Reading a nanobody interface with a DUF2835 family protein

The starting design is a nanobody modelled against a DUF2835 family protein from Alteromonadaceae. Its long CDR3 lies along the target's strands and reaches a helix, while CDR2 and nearby residues hold a target loop. All structures and binding effects here are predictions, made by evaluating modelled interfaces rather than by experiment.

Target: MSQTYFFSLDVSIQECEQLYTGLHHTVTATAHNGLRVQLPSANLRKFIKPNGIKGVFCMIVDSHNKIQSFQQVK

Starting nanobody: QVQLQESGGGLVQAGGSLRLSCAASGNVSSIHQTGWYRQAPGKERELVASIVSDGVTYYADSVKGRFTISRDNAKNTVYLQMNSLKPEDTAVYYCAAIPRIGGGLYFGAKPPDDYWGQGTQVTVSS

A model of the two together, with the target as the first chain:
């Protein structure tokens, strides 16, 4: 029913500006299992720190591709 | 550009072991994640293991406990140690490198292509 994706990010603070520009409503990451996953840019904004976004993330989506949870798991 | 060269494939009896190597050259600092994929005749290509530049690893359920992915940064080489091989592991094995664009995020409509090696045949006889 639901699908779980893990992916790693190391986004510079300069690159994080693209999450606010409105040019890209969604972004794509490659999960550790090789699949490409798309998510709203807004979901990442809360993880922006002075050094950018750095860590491991877990995203759970339902069978209709609705994000049920999105968490940094380090 | 990144170039990938696989080696280490061959014929082995069931229960045996092989180590595959994926040597990277060119702009190797641009690699975010390296994966080992396999494709058997008549089947879709599947990821069997991956390693991210941060060191995190992933294994498909079918190979967990038998395969180990590792990286030697001095040699720019990713290894796949394959133990307890089964006839079902028979396939062409490919390494692929995912470029480090936007720290692992792609902001455009079309993600960039991955880099792929030429493949190495692994045949496990019963």
């Amino acid at each position: 029913m639901s699908q779980t994706y893990f992916f790693s990010l190391d986004v510079s603070i300069q690159e994080c500006e693209q999450l606010y520009t409105g040019l890209h409503h969604t972004v794509t990451a490659t999960a550790h299992n090789g699949l490409r996953v798309q998510l709203p840019s807004a979901n990442l904004r809360k993880f922006i720190k002075p050094n950018g976004i750095k860590g491991v993330f877990c995203m759970i989506v339902d069978s209709h591709n609705k994000i049920q949870s999105f968490q940094q798991v380090k | 550009q990144v170039q990938l060269q696989e080696s280490g494939g061959g014929l082995v009896q069931a229960g045996g072991s092989l180590r595959l190597s994926c040597a990277a050259s060119g702009n190797v600092s641009s690699i975010h994640q390296t994966g080992w994929y396999r494709q058997a005749p008549g089947k879709e290509r599947e990821l069997v293991a991956s390693i991210v530049s941060d060191g995190v690893t992933y294994y498909a359920d079918s190979v967990k406990g038998r395969f180990t992915i590792s990286r030697d940064n001095a040699k720019n080489t990713v290894y796949l140690q394959m133990n307890s091989l089964k006839p079902e592991d028979t396939a062409v094995y490919y390494c692929a490198a995912i470029p480090r664009i936007g720290g692992g995020l792609y902001f455009g409509a079309k993600p960039p292509d991955d880099y792929w090696g030429q493949g190495t045949q692994v045949t496990v006889s019963s």

Numbering is sequential along each chain, with no antibody scheme. In CDR3, Gly103 and Tyr106 form backbone hydrogen bonds with target Asp10 and Thr28, while Leu105 and Phe107 cover a largely hydrophobic patch. Replacements are always in the nanobody, and each variant is compared with the parent, the best design so far.

Q: What happens with methionine in place of Tyr58 in CDR2 and tyrosine in place of Gly103 in CDR3?

A: The variant is a far poorer predicted binder, with no reliable placement on the target. Tyr58 rested against target His32 and Asn33, and Gly103 paired with the backbone of target Asp10. A ring may crowd that close pairing, though either replacement could be responsible.

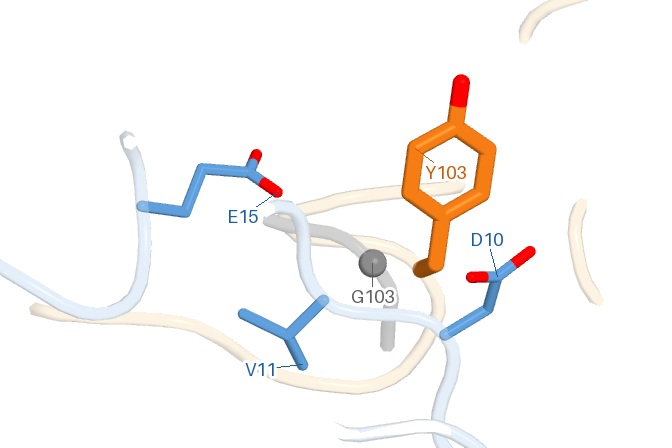
Tyrosine in place of Gly103 near target Asp10, Val11 and Glu15, with the old side chain gray, the new one orange and the target blue. Throughout, dashed lines are the polar contacts of just the one model drawn; the description keeps to bonds found in a majority of the models.

Q: What about phenylalanine in place of Tyr58, with lysine in place of Ile98 in CDR3?

A: Predicted binding is essentially unchanged. Phenylalanine keeps both loop contacts, suggesting the hydroxyl is dispensable. Lysine still meets target Thr30 and adds a hydrogen bond to the backbone of target Gly34, but brings its positive charge near target Arg36. The nanobody's His32 also loses target Ser8, so gains and losses may cancel.

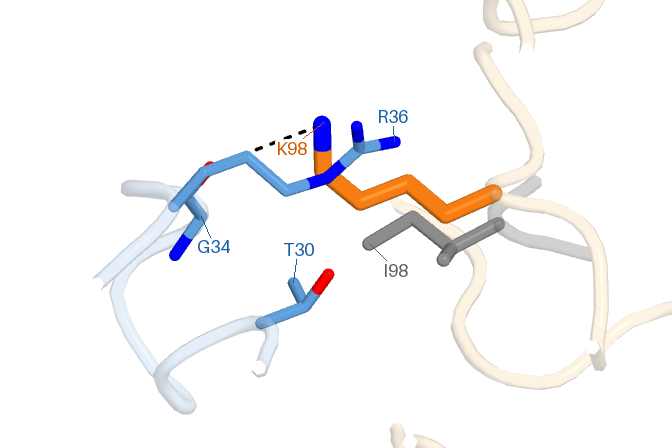
Lysine in place of Ile98 beside target Thr30, Gly34 and Arg36.

Q: How does alanine in place of Gly104 in CDR3 fare?

A: Expected affinity stays about level. Glycine only grazes target Leu9 and Thr28 through Thr30, and alanine adds just a brush with target Ser8. A methyl group apparently fits without contributing much.

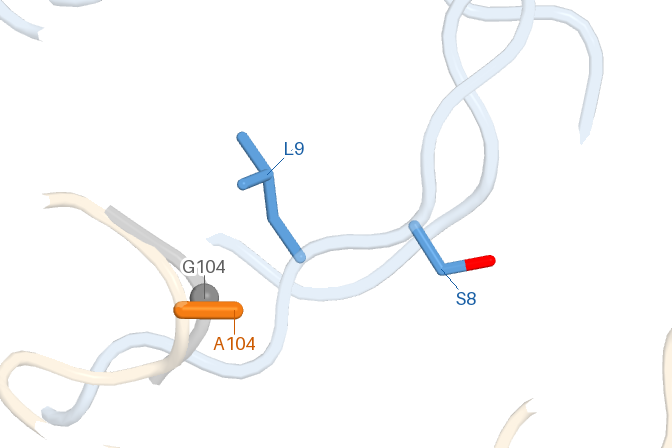
Alanine in place of Gly104 near target Ser8 and Leu9.

Q: And tyrosine in place of Val56 in CDR2?

A: The variant is about as likely to bind, by the model. Valine leaned on target His32, whereas tyrosine reaches the target's own Val56 and Lys74, seemingly an even trade.

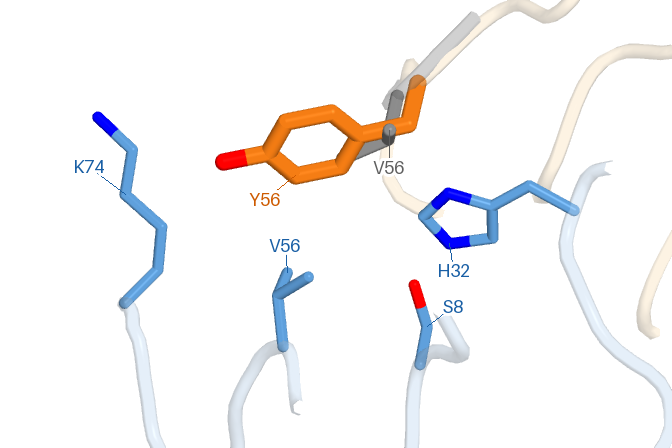
Tyrosine in place of nanobody Val56, with target Ser8, His32, Val56 and Lys74.

Q: What follows from phenylalanine in place of Gln33 in CDR1, asparagine in place of Tyr58, and, in CDR3, proline in place of Gly102 and leucine in place of Pro112?

A: These are predicted to diminish binding sharply, and no convincing complex emerges. Phenylalanine cannot reproduce the side-chain hydrogen bond from Gln33 to the backbone of target Ala31, and asparagine removes the ring against the target loop. Gly102 and Pro112 made little contact, but exchanging prolines may reshape CDR3. The causes cannot be separated.

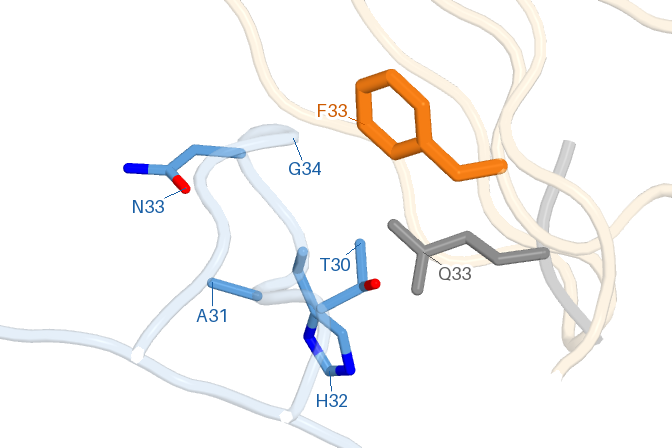
Phenylalanine in place of Gln33 beside target residues Thr30 through Gly34.

Q: What about alanine in place of Gly102 together with tyrosine in place of Gly104?

A: This is expected to be a weaker binder, and its position on the target is uncertain. Both glycines made only glancing contact, Gly102 with target Val11 and Glu15. Position 104 accepted alanine, but a whole ring may be too much so near the target strands.

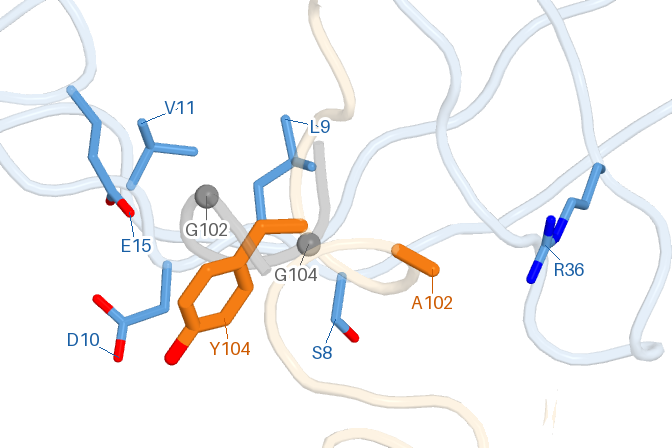
Alanine in place of Gly102 and tyrosine in place of Gly104, near target Ser8 through Val11, Glu15 and Arg36.

Q: What does threonine in place of Ile98 do?

A: It is expected to enhance affinity, and this variant becomes the parent. Both side chains sit against target Thr30, so the contacts do not explain the gain. A smaller, uncharged polar group may suit this polar surface.

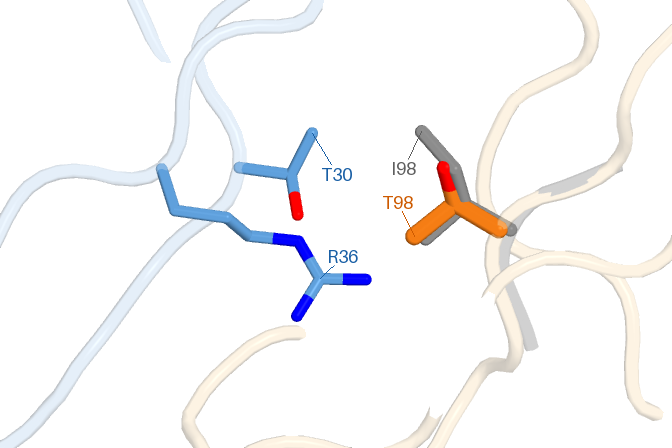
Threonine in place of Ile98 near target Thr30 and Arg36.

Q: How do arginine in place of Val52 in CDR2 and methionine in place of Tyr106 in CDR3 fare?

A: The variant is much less likely to bind, by the model, which finds no dependable arrangement. Val52 nestled against target His32, and Tyr106 lay over target Thr28 and Ala29. A long charged chain may fit the first site badly, and a flexible one may support the second less well than a ring.

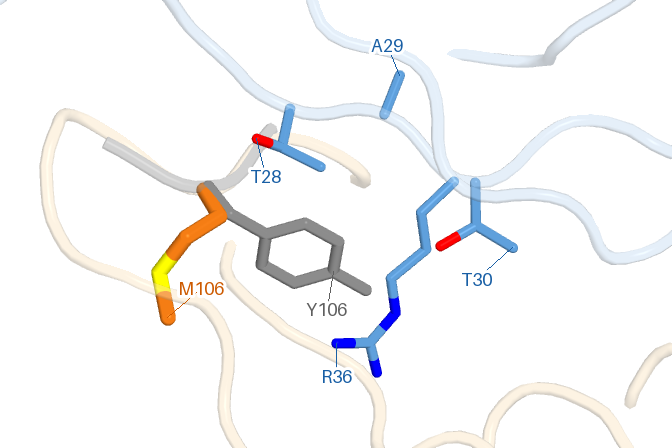
Methionine in place of Tyr106 near target Thr28, Ala29, Thr30 and Arg36.

Q: What happens with asparagine in place of Asp54 in CDR2 and alanine in place of Gly102?

A: The pair is predicted to boost binding, and both carry forward. Asparagine keeps the hydrogen bond to target Ser8 without a charge, and alanine now rests on target Glu15 in the helix, although nanobody His32 loses some contact with Ser8. Neither earns sole credit, but Tyr104 now looks the likelier culprit in the earlier variant containing Ala102.

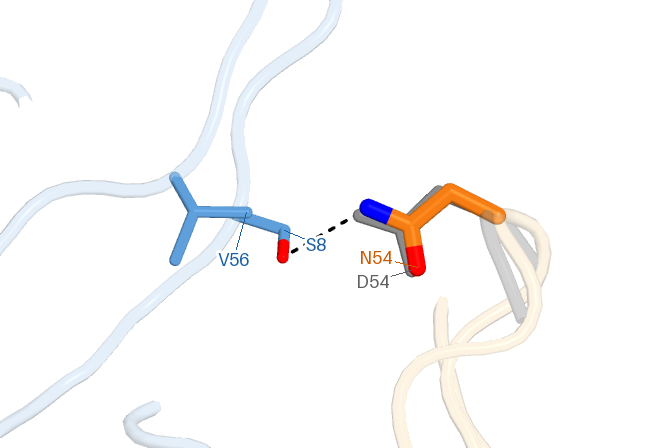
Asparagine in place of Asp54 near target Ser8 and Val56.

Q: And serine in place of Ile101 in CDR3?

A: Predicted affinity hardly moves. Isoleucine had no consistent partner, and serine merely skims target Glu15. A hydrogen bond to target His24 passes from the backbone of Phe107 to that of Gly108. The parent stays.

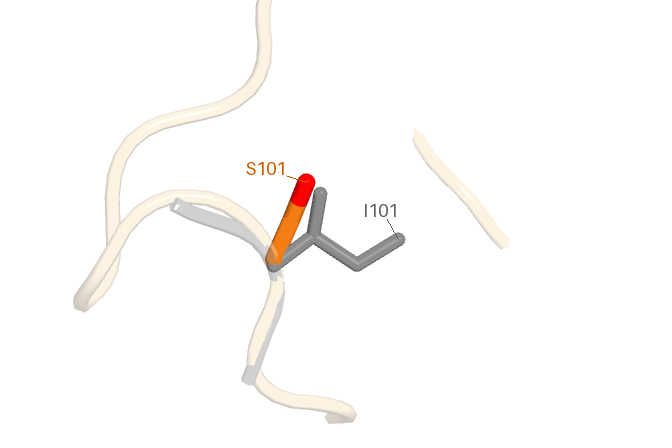
Serine in place of Ile101, with no target residue close enough to draw.

Q: What about tyrosine in place of His32 in CDR1?

A: This is a poorer predicted binder. Histidine hydrogen-bonded to the backbone of target Ser8. Tyrosine does too, adding a bond to the backbone of target Leu9 and closer contact with Ser8, while the bond to target His24 again moves to Gly108. These contacts leave the decline unexplained, and show that more contact need not help.

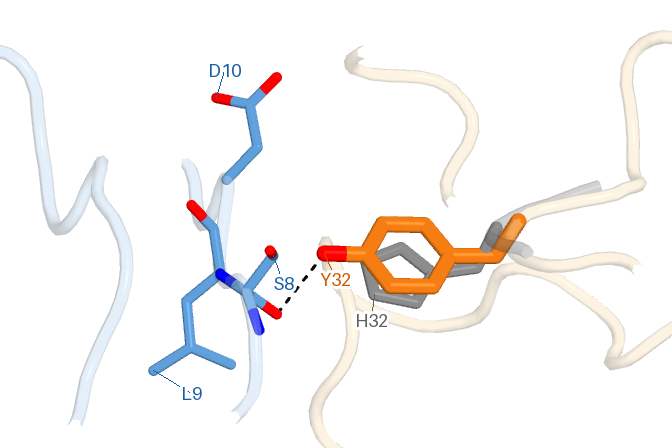
Tyrosine in place of nanobody His32 beside target Ser8, Leu9 and Asp10.

Q: What comes of valine in place of Gly103, phenylalanine in place of Leu105, tyrosine in place of Phe107 and arginine in place of Pro112, all in CDR3?

A: They are expected to reduce affinity greatly, and the nanobody shifts. Leu105 fitted among target Leu9, Val11, Val27 and Leu44; phenylalanine loses Leu9 and reaches Glu15 and Leu19. Position 107 leaves the target, and the backbone bonds from positions 103, 106 and 112 to target Asp10, Thr28 and Arg36 disappear. Added bulk at 103 and 105 may lift the loop out of register.

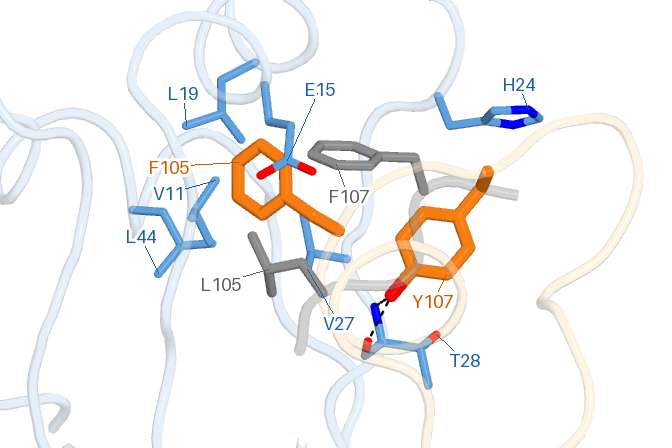
Phenylalanine in place of Leu105 and tyrosine in place of Phe107, with target Val11, Glu15, Leu19, Val27 and Leu44.

Q: What about alanine in place of Ser50 in CDR2 and histidine in place of Arg100 in CDR3?

A: The variant is expected to be a much weaker binder, with no trustworthy docked structure. Alanine lacks the hydroxyl that bonded to the backbone of target His32. Arg100 only brushes target Asp10 in this parent, but formed a salt bridge with it at the start, so either loss could matter.

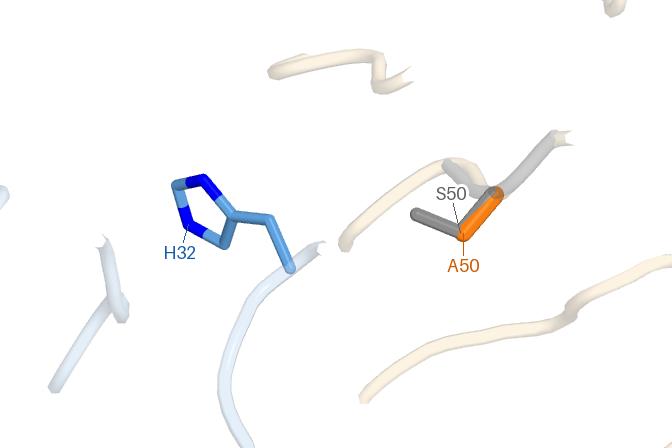
Alanine in place of Ser50 beside target His32, with the variant laid onto the parent's pose.

Q: How does CDR3 respond to arginine in place of Tyr106, tryptophan in place of Phe107, serine in place of Pro111 and glutamate in place of Pro112?

A: The variant is less likely to bind, by the model. Arginine keeps the backbone pairing and bonds to target Thr30, but sits near the like-charged target Arg36. Tryptophan covers the same target residues as phenylalanine, Gln18, Leu19, His24 and Val27, without the bond to His24. Also gone are Pro111's contact with target Thr28 and Pro112's backbone bond to Arg36. Together these probably outweigh a new bond from Gly108 to target Thr26.

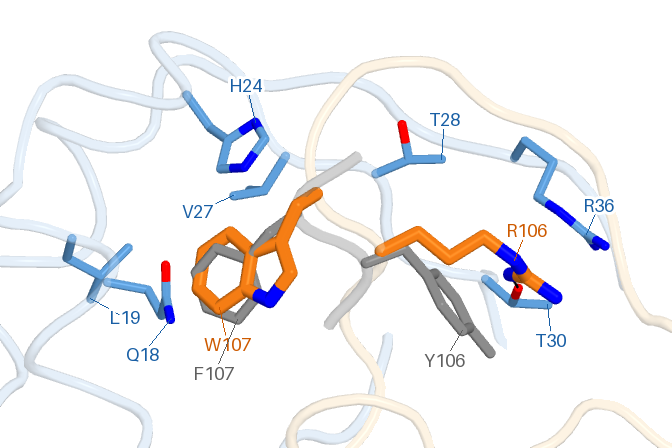
Arginine in place of Tyr106 and tryptophan in place of Phe107, with target Gln18, Leu19, His24, Thr30 and Arg36.

Q: How does it respond to serine in place of Ile101, tyrosine in place of Phe107, proline in place of Ala109 and asparagine in place of Asp114?

A: This is a better predicted binder, and all four replacements pass to the new parent. Tyr107 keeps the ring contacts and hydrogen-bonds to the backbone of target Glu15, while its own backbone bond to target His24 is lost. Asn114 exchanges a salt bridge with target Arg36 for a hydrogen bond. Pro109 has no lasting contact but may stiffen the loop, and Ser101 was neutral alone. The tyrosine hydroxyl is a plausible contributor, provided the loop stays seated, as it did not in the earlier Tyr107 variant.

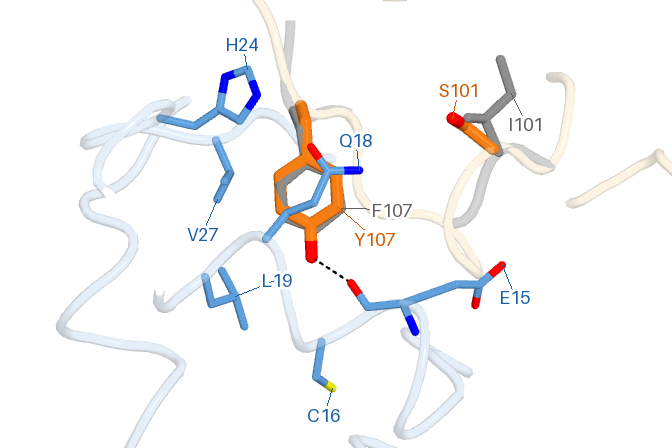
Serine in place of Ile101 and tyrosine in place of Phe107, with target Glu15, Gln18, Leu19, His24 and Val27.

Q: What happens with threonine in place of both His32 and Gln33, lysine in place of Gly103 and histidine in place of Tyr106?

A: These are predicted to diminish binding severely, leaving no credible pose. The original residues all hydrogen-bonded to target backbone, at Ser8, Ala31, Asp10 and Thr28 respectively. Threonines may be too short to reach, and lysine may crowd the strand pairing.

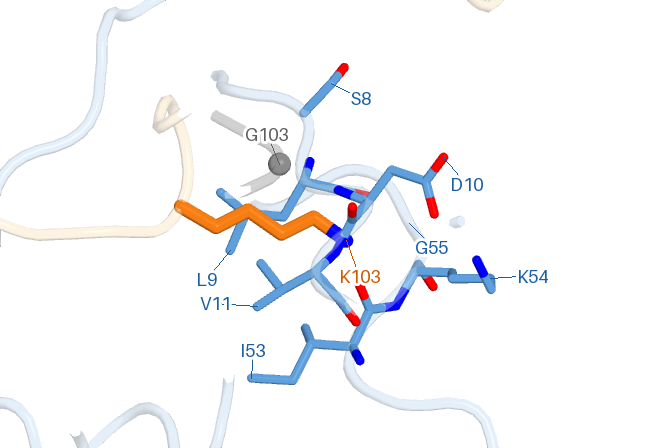
Lysine in place of Gly103 near target Ser8 through Val11, with the variant laid onto the parent's pose.

Q: What about leucine in place of Tyr106 and serine in place of Gly108 in CDR3?

A: The result is a far poorer predicted binder. Leucine keeps the backbone pairing but trades target Ala29 for Arg36. Glycine grazed target His24, whereas serine bonds to target Thr26, and Arg100 gains a bond to the backbone of target Asp10. However, Tyr107 loses target Glu15 and Leu19, suggesting that its neighbours help hold it against the helix.

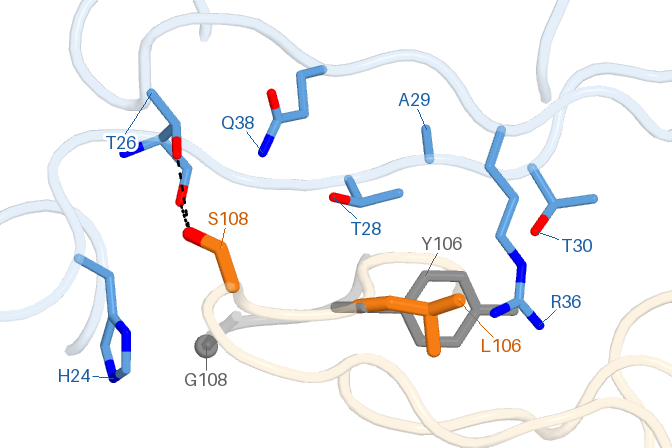
Leucine in place of Tyr106 and serine in place of Gly108, with target His24, Thr26, Thr28, Ala29 and Arg36.

Q: What does asparagine in place of Val52 do?

A: It is expected to reduce affinity drastically. Valine's contact with target His32 vanishes, and asparagine bonds to target Ser8 while Asn54 loses that same partner. Packing is thus given up for no extra hydrogen bond. Together with the arginine variant, this suggests the position needs a compact hydrophobic side chain.

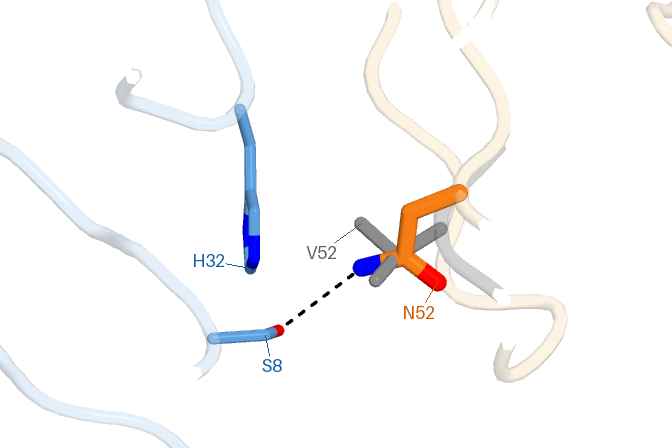
Asparagine in place of Val52 near target Ser8 and His32.

The best design overall carries Asn54, Thr98, Ser101, Ala102, Tyr107, Pro109 and Asn114. It is a far better predicted binder than the start, with a confidently modelled interface.

Final nanobody: QVQLQESGGGLVQAGGSLRLSCAASGNVSSIHQTGWYRQAPGKERELVASIVSNGVTYYADSVKGRFTISRDNAKNTVYLQMNSLKPEDTAVYYCAATPRSAGGLYYGPKPPDNYWGQGTQVTVSS

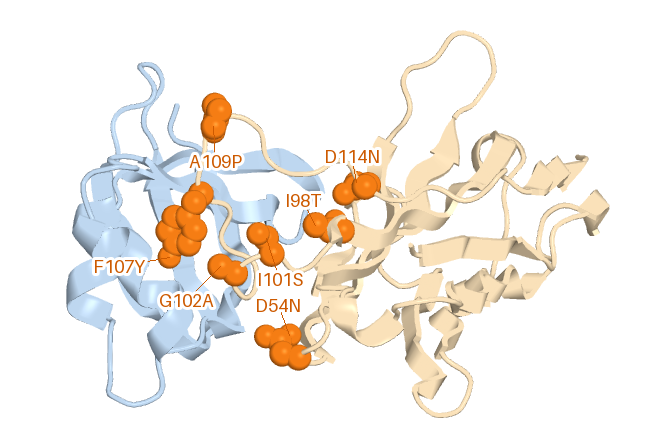
The final complex, with the target pale blue, the nanobody pale orange and side chains that differ from the start as orange spheres.

Against this target, the predictions favor a CDR3 that pairs backbone to backbone with target Asp10 and Thr28, using glycine at 103, a small residue at 104 and tyrosine at 106. Leu105 fills the hydrophobic patch, and an aromatic ring at 107, tyrosine in the best design, lies against the helix. Arg100 pairs with target Asp10, while Pro111, Pro112 and Asn114 meet target Arg36. Around the target's His32 loop, the predictions favor hydrogen bonds from Gln33 and Ser50, a compact hydrophobic residue at 52 and a ring at 58. Nanobody His32 and Asn54 hold target Ser8, and threonine is preferred at 98.

The predictions disfavor polar residues at 52, tyrosine at 32 and, on evidence from combined replacements only, bulk at 103 to 105 or the loss of Tyr106. Positive charge near target Arg36 brings no predicted gain, and extra contacts that disturb existing ones are best avoided.